# Changing a minibinder against a YraN family protein

The target is a YraN family protein from Marivivens, or possibly one domain of it: MTAKARRGSLAYHSGVAAEGIVERAYEERGAEIIERRWRGRAGEIDLIARHQNLTVFIEVKASSRHDTAAMHLRKRQLERICLSACDYMAKHAKGKAMRIDLATVDGAGQVRVYENISFDL

The starting design is a 77-residue minibinder: FRIIGADFDDEEVEDYLLEIQIEVIEQMIIYLLELIEEAKDNEESEEEREVYIELAERLVKKLKRLIEEMERRRRRR

A model of the two together, with the target as the first chain:
């Protein structure tokens, strides 16, 4: 009960905590987080990072397991992320390269990244 | 796409992501074609139109590669 309740509470709060863990993982790889919960016209993007001239739009999913977390990404959500990424690029990064990543966080706080899960420029 | 930092229990995840990626790219191409047509009616939007055309071309190429990958995975049992 207590461990299950803590895991449930971590999943509820892990949207913010998982984003922080993912931020650190990207920073350790040399990227800079430039936006958090950025709202485009089509929806919110969890994180936007920059590495040199590459802009990376990051969706964060958390669950006890990476495969479960990854399968929470739905088609409509990915569509909205793609549209908002186009909005961002047109306003703030015209002519720059970009990609869209899925980052998952498991129950132990380990990060897995599925790079370039949609399109890139 | 690629998977970083994990063992390879991810075949089911890769198949799942490949399927939604194909569907999303198909919808994005349709959307971009509409944006390209709308920008054609507004001459002041020529730079945006060029971006949409370039993106649509990249998406068509990516879609072809993803469909080939999906067919390859289906053949490997």
């Amino acid at each position: 009960m207590t461990a299950k309740a803590r895991r449930g509470s971590l999943a509820y709060h892990s949207g913010v905590a998982a984003e922080g863990i993912v931020e650190r993982a990207y920073e350790e790889r040399g990227a800079e987080i430039i936006e958090r919960r950025w709202r485009g016209r089509a929806g919110e993007i969890d994180l936007i990072a920059r590495h040199q001239n590459l802009t990376v739009f990051i969706e964060v999913k958390a669950s006890s397991r990476h495969d479960t977390a990854a399968m929470h990404l739905r088609k409509r959500q990915l569509e909205r992320i793609c549209l908002s990424a186009c909005d961002y690029m047109a306003k703030h990064a015209k002519g720059k390269a970009m990609r869209i990543d899925l980052a998952t966080v498991d129950g132990a706080g380990q990060v897995r990244v599925y790079e370039n899960i949609s399109f890139d420029l | 796409f690629r998977i970083i930092g994990a063992d390879f229990d991810d075949e089911e995840v890769e198949d799942y992501l490949l399927e939604i990626q194909i569907e999303v790219i198909e919808q994005m191409i349709i959307y971009l074609l509409e944006l390209i047509e709308e920008a054609k009616d507004n001459e002041e939007s020529e730079e945006e139109r060029e971006v949409y055309i370039e993106l649509a071309e990249r998406l068509v190429k990516k879609l072809k590669r993803l469909i080939e990958e999906m067919e390859r995975r289906r053949r490997r049992r």

The binder meets the site with a short strand and two helices. Its strand pairs with the target's strand around V113. Its first helix runs across the target's helical surface from D67 to L83, and its second reaches the target's tail at S118 to L121.

All structures and changes in binding described here are predictions, not measurements. Each variant is built on the best design so far and compared with it.

## Variant 1: V13S

For V13S, the computation gives much weaker binding. The binder's V13, in the first helix, packs against the target's D67, A70 and Y114. With serine there, the complex has no reliable predicted arrangement. A small polar side chain probably cannot replace valine's nonpolar bulk, and the change is dropped.

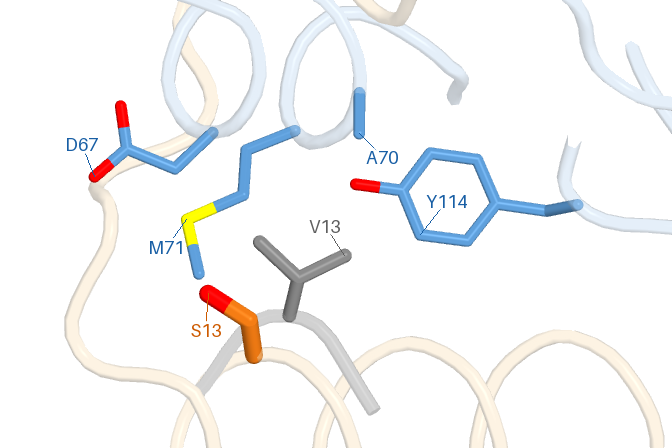
V13S overlaid on the earlier pose near target D67, A70, M71 and Y114, with the old side chain gray, the new one orange and the target's residues blue. In every panel, a dashed line is a polar contact in that particular model; some don't hold up in repeat predictions, and the text doesn't count them.

## Variant 2: Y16A and L59V

Engineered into the starting design, Y16A and L59V greatly loosen predicted binding. The binder's Y16 rests on target M71 and hydrogen-bonds to R74 and the backbone of M71 and L73, while its L59, in the second helix, touches target F119. The variant cannot be placed with confidence. Losing tyrosine's ring and hydroxyl is a plausible cause, though the two changes are not separated.

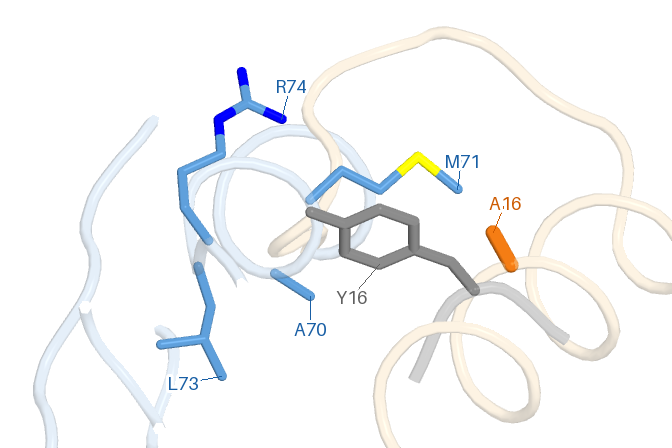
Y16A overlaid on the earlier pose, with target A70, M71, L73 and R74.

## Variant 3: R58F

With R58F, the binder's predicted affinity falls. In the second helix, arginine lies against target L121, and phenylalanine touches both L121 and D120. The binder's K62 gains a salt bridge to D120, but its Q21 loses a hydrogen bond to the target's I117 backbone. An aromatic ring may suit this acidic tail less well than a flexible, positive side chain.

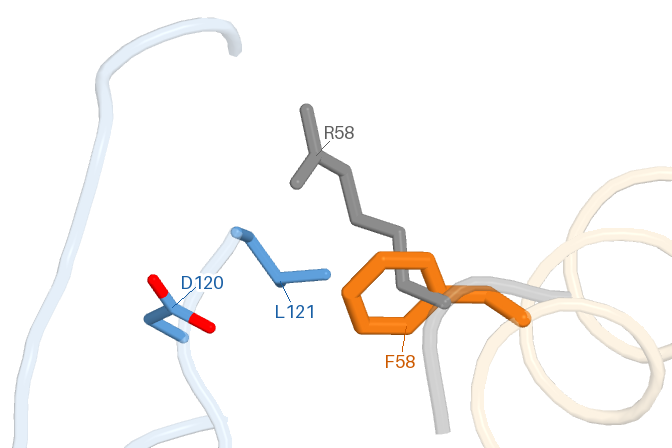
R58F beside target D120 and L121.

## Variant 4: V24S

Modelled affinity after V24S stands below that of the starting design. Valine, midway along the first helix, packs against the target's K75, L78 and E79, whereas serine reaches only L78. Even charged residues have nonpolar stems to pack on, and serine seems too small and polar to use them.

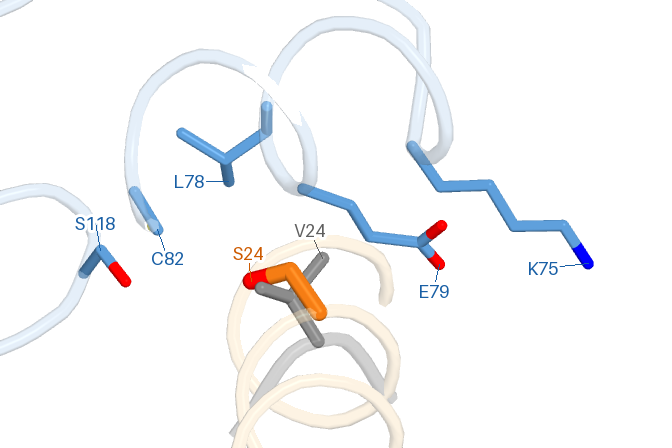
V24S among target K75, L78, E79, C82 and S118.

## Variant 5: D10R and R58I

The way I see it, D10R with R58I is a predicted loss for binding. The binder's D10, in the loop before the first helix, forms a salt bridge with target R112 and a hydrogen bond with Y114. Arginine keeps neither, as might be expected near another positive charge. Isoleucine at 58 still touches target L121, but the binder's Q21 again loses its bond to I117, so either change could be responsible.

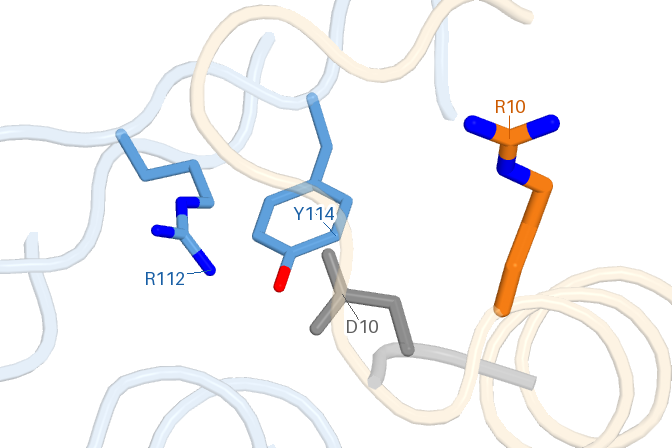
D10R near target R112 and Y114.

## Variant 6: F1M and E14I

For F1M with E14I, the computation gives tighter binding. The binder's first residue goes from grazing target E115 to packing on Y114 and I117, perhaps because flexible methionine settles more easily against them. Position 14, in the first helix, makes no lasting target contact as either residue. The new packing is the visible difference, but the credit belongs to the pair, and both changes carry forward.

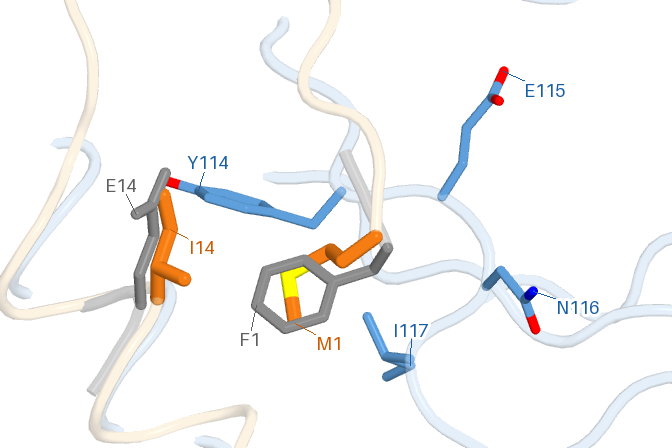
F1M and E14I, with target Y114, E115, N116 and I117.

## Variant 7: E12T and L55E

Engineered into the best design so far, E12T and L55E loosen predicted binding. The binder's position 12 touches target M71 before and after. In the second helix, leucine 55 contacts target F119 and L121, while glutamate keeps only L121, and the binder's Q21 loses its hydrogen bond to the S118 backbone. A negative charge among these greasy residues may be costly, although E12T could contribute.

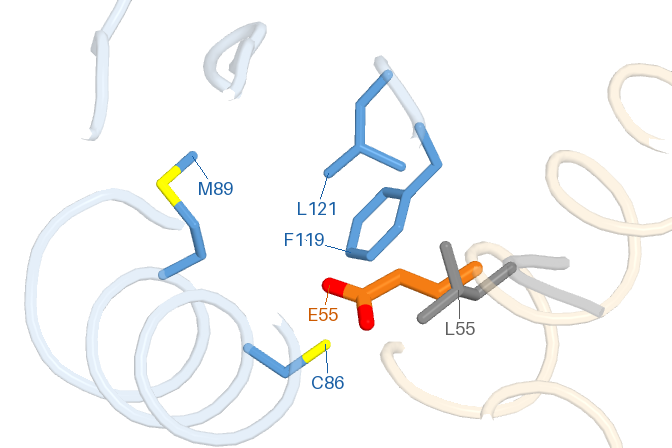
L55E among target C86, M89, F119 and L121.

## Variant 8: V13S

With V13S, now alongside M1 and I14, predicted affinity falls sharply. The binder's valine packs on target D67 and Y114 in this background, and serine once more leaves the binder's position uncertain. The earlier gain does not make up for removing this side chain.

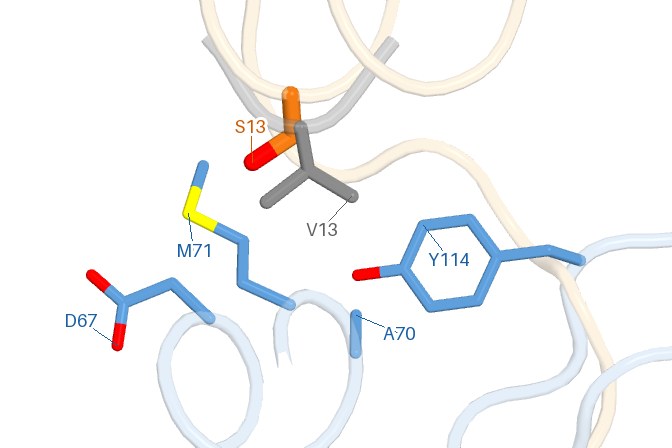
V13S overlaid on the earlier pose, with target D67, A70, M71 and Y114.

## Variant 9: Q27R

Computed affinity after Q27R stands about level with that of the best design so far. Glutamine in the first helix already touches target E79, and arginine adds a salt bridge to it. Meanwhile, the binder's D10 loses its bonds to target R112 and Y114 and sits near the like-charged D67. These effects may cancel, and the change is not kept.

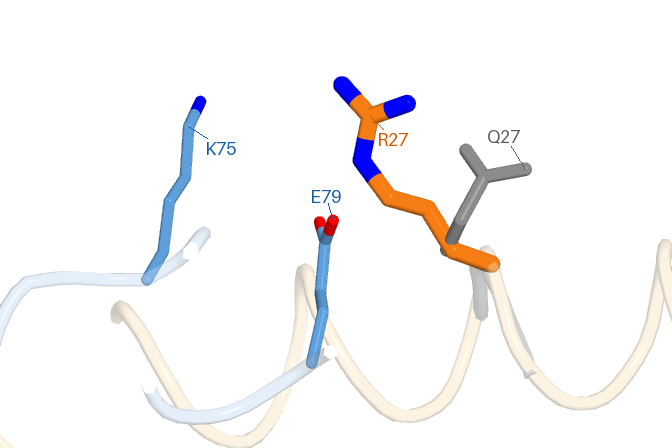
Q27R beside target K75 and E79.

## Variant 10: V13K and L59Y

As I read it, V13K with L59Y is a large predicted loss for binding. Lysine replaces the binder's compact valine against target D67 and Y114, and tyrosine replaces its leucine against F119. No dependable arrangement emerges. Lysine could in principle pair with D67, but either larger side chain might crowd the interface.

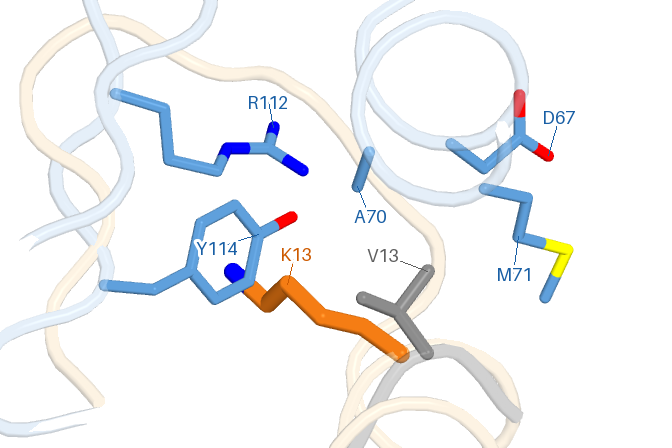
V13K overlaid on the earlier pose, with target D67, A70, M71, R112 and Y114.

## Variant 11: D10F and E23A

For D10F with E23A, the computation gives far weaker binding. The binder gives up the aspartate that bonds to target R112 and Y114, along with a first-helix glutamate lying against K75. The resulting complex is too uncertain to show new contacts. Removing two acids that face positive residues may be the problem, or the bulky phenylalanine may not fit.

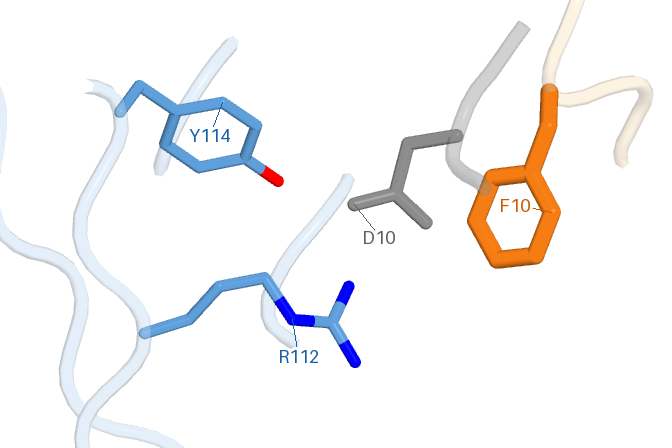
D10F overlaid on the earlier pose, near target R112 and Y114.

## Variant 12: I3V

Engineered into the best design so far, I3V tightens predicted binding. In the binder's strand, isoleucine and valine both pack against target R112 and Y114, and both have the branched shape that suits a strand. Elsewhere, the binder's L55 loses contact with target F119. The contacts do not explain the improvement, but V3 carries forward.

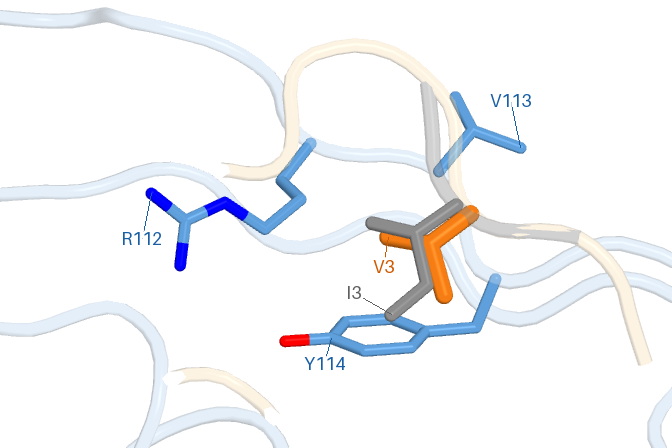
I3V against target R112, V113 and Y114.

## Variant 13: D9A and L59G

With D9A and L59G, modelled affinity rises. The binder's loop position 9 has no persistent target contact either way, and glycine at 59 only brushes the F119 that leucine packed against. Other binder contacts shift: D10 meets target D67, V13 meets M71 and I25 meets S118, while Q21 lets go of S118 and K62 loses a salt bridge to D120.

Removing the leucine may let the binder settle differently, or losing the loop's charge may help. Both changes carry forward, and leucine at 59 is evidently dispensable here.

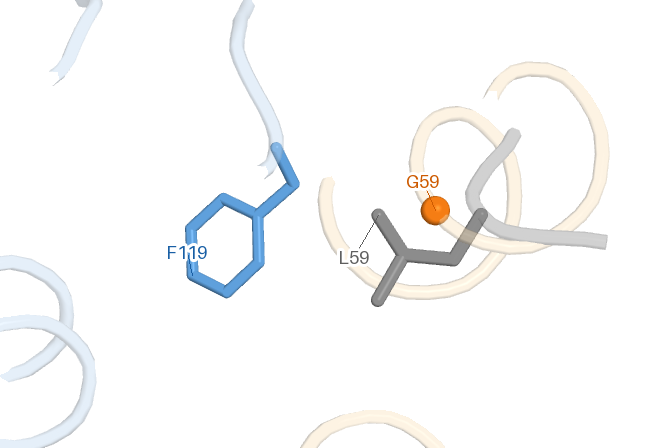
L59G next to target F119.

## Variant 14: Q27R and M28V

Predicted affinity after Q27R and M28V stands above that of the best design so far. Arginine again adds a salt bridge to target E79. Next door in the first helix, valine keeps methionine's contacts with target L83 and F119 but gives up C82. The binder's I20, L32 and V51 gain packing on target K75, C86 and M89, respectively.

The shorter side chain may let the helices sit closer to the target. Q27R alone made little difference earlier, but in another background, so M28V cannot take sole credit. Both are kept.

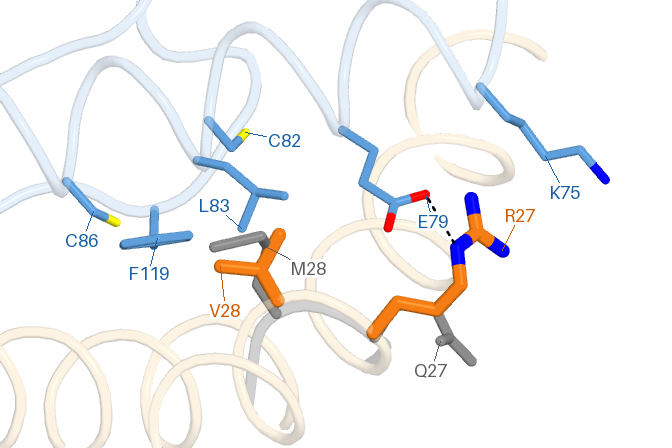
M28V and Q27R, with target K75, E79, C82, L83, C86 and F119.

## Variant 15: K62R

To my eye, K62R is essentially a non-event for predicted binding. Lysine in the second helix hydrogen-bonds to target N116 and the S118 backbone, and packs on S118 and F119. Arginine bonds to the backbone of both N116 and S118 and still touches F119. Either long, positive side chain seems able to do the job, and K62 stays.

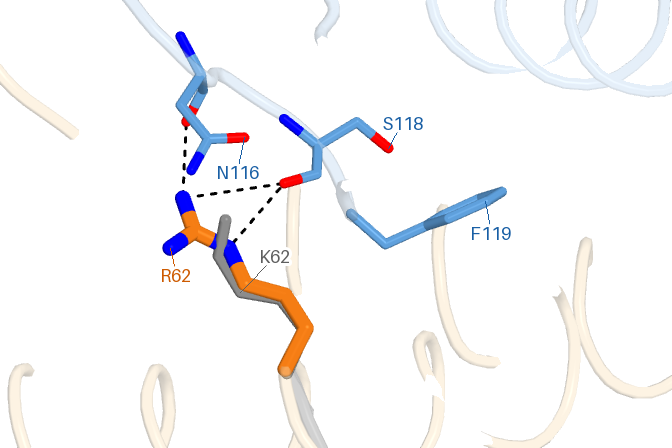
K62R beside target N116, S118 and F119.

## Variant 16: D10S and I20L

For D10S with I20L, the computation gives roughly unaltered binding. The binder's D10 by now sits against target D67, and serine replaces that like-charge encounter with a hydrogen bond. In the first helix, leucine 20 keeps isoleucine's contacts with target L73, K75 and L78 and adds R74. The binder's I4 loses packing on target V113, which may offset these gains. Neither change is kept.

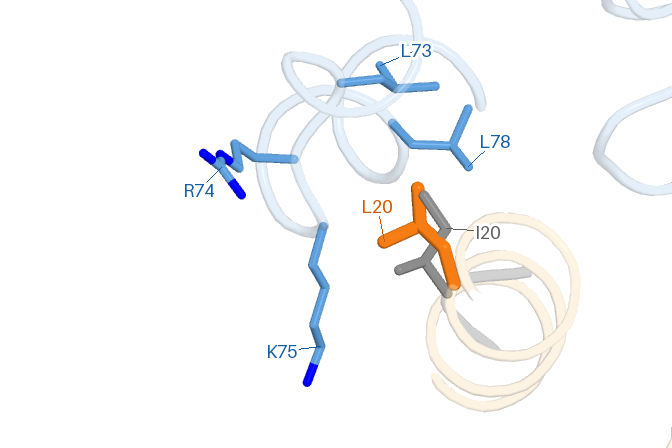
I20L among target L73, R74, K75 and L78.

## Variant 17: V13S and I20L

Engineered into the best design so far, V13S and I20L loosen predicted binding. The binder's valine 13 packs on target D67, M71 and Y114, while serine only grazes M71. Leucine 20 keeps K75 and L78 but misses L73, and the binder's R27 loses its salt bridge to target E79. Serine is the likelier cause, given its earlier results alone, although the drop is smaller this time. Both changes are dropped.

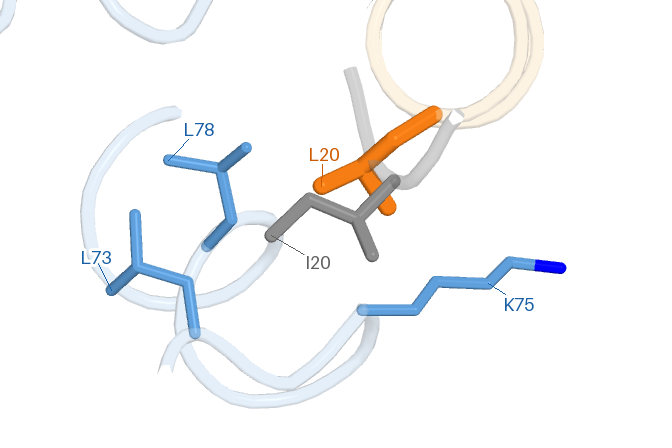
I20L with target L73, K75 and L78.

## What this target wants from a binder

The best design overall is variant 14, which carries F1M, I3V, D9A, E14I, Q27R, M28V and L59G. Its predicted binding is far better than at the start, and its interface is modelled with confidence.

Its sequence is: MRVIGADFADEEVIDYLLEIQIEVIERVIIYLLELIEEAKDNEESEEEREVYIELAERGVKKLKRLIEEMERRRRRR

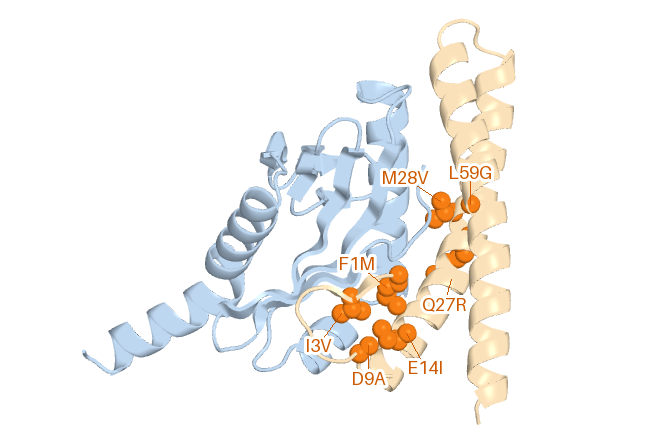
The whole final complex, with the target pale blue, the binder pale orange and the side chains that differ from the start as orange spheres.

The predictions favor a nonpolar face along the binder's first helix. The clearest preferences are for valine at 13, against target D67, M71 and Y114, and at 24, against K75, L78 and E79. Between them, binder Y16, L17 and I20 continue the packing, though the case for tyrosine rests on a paired change.

The binder's strand pairs with target V113 and E115, with valine preferred to isoleucine at 3 and methionine fitting at 1. Toward the target's L83 and tail, the favored design uses compact V28, hydrophobic L55 and a glycine at 59, so more bulk is not always useful.

Around this core, the predictions favor complementary charges: binder E23 by target K75, R27 by E79 and R58 by D120, with lysine or arginine at 62 bonding to the tail. An added salt bridge alone does not guarantee a computed gain.

They argue against serine at binder positions 13 and 24 and phenylalanine at 58. Less certainly, because these come with other changes, they also disfavor lysine at 13, alanine at 16 or 23, glutamate at 55, and arginine or phenylalanine at 10.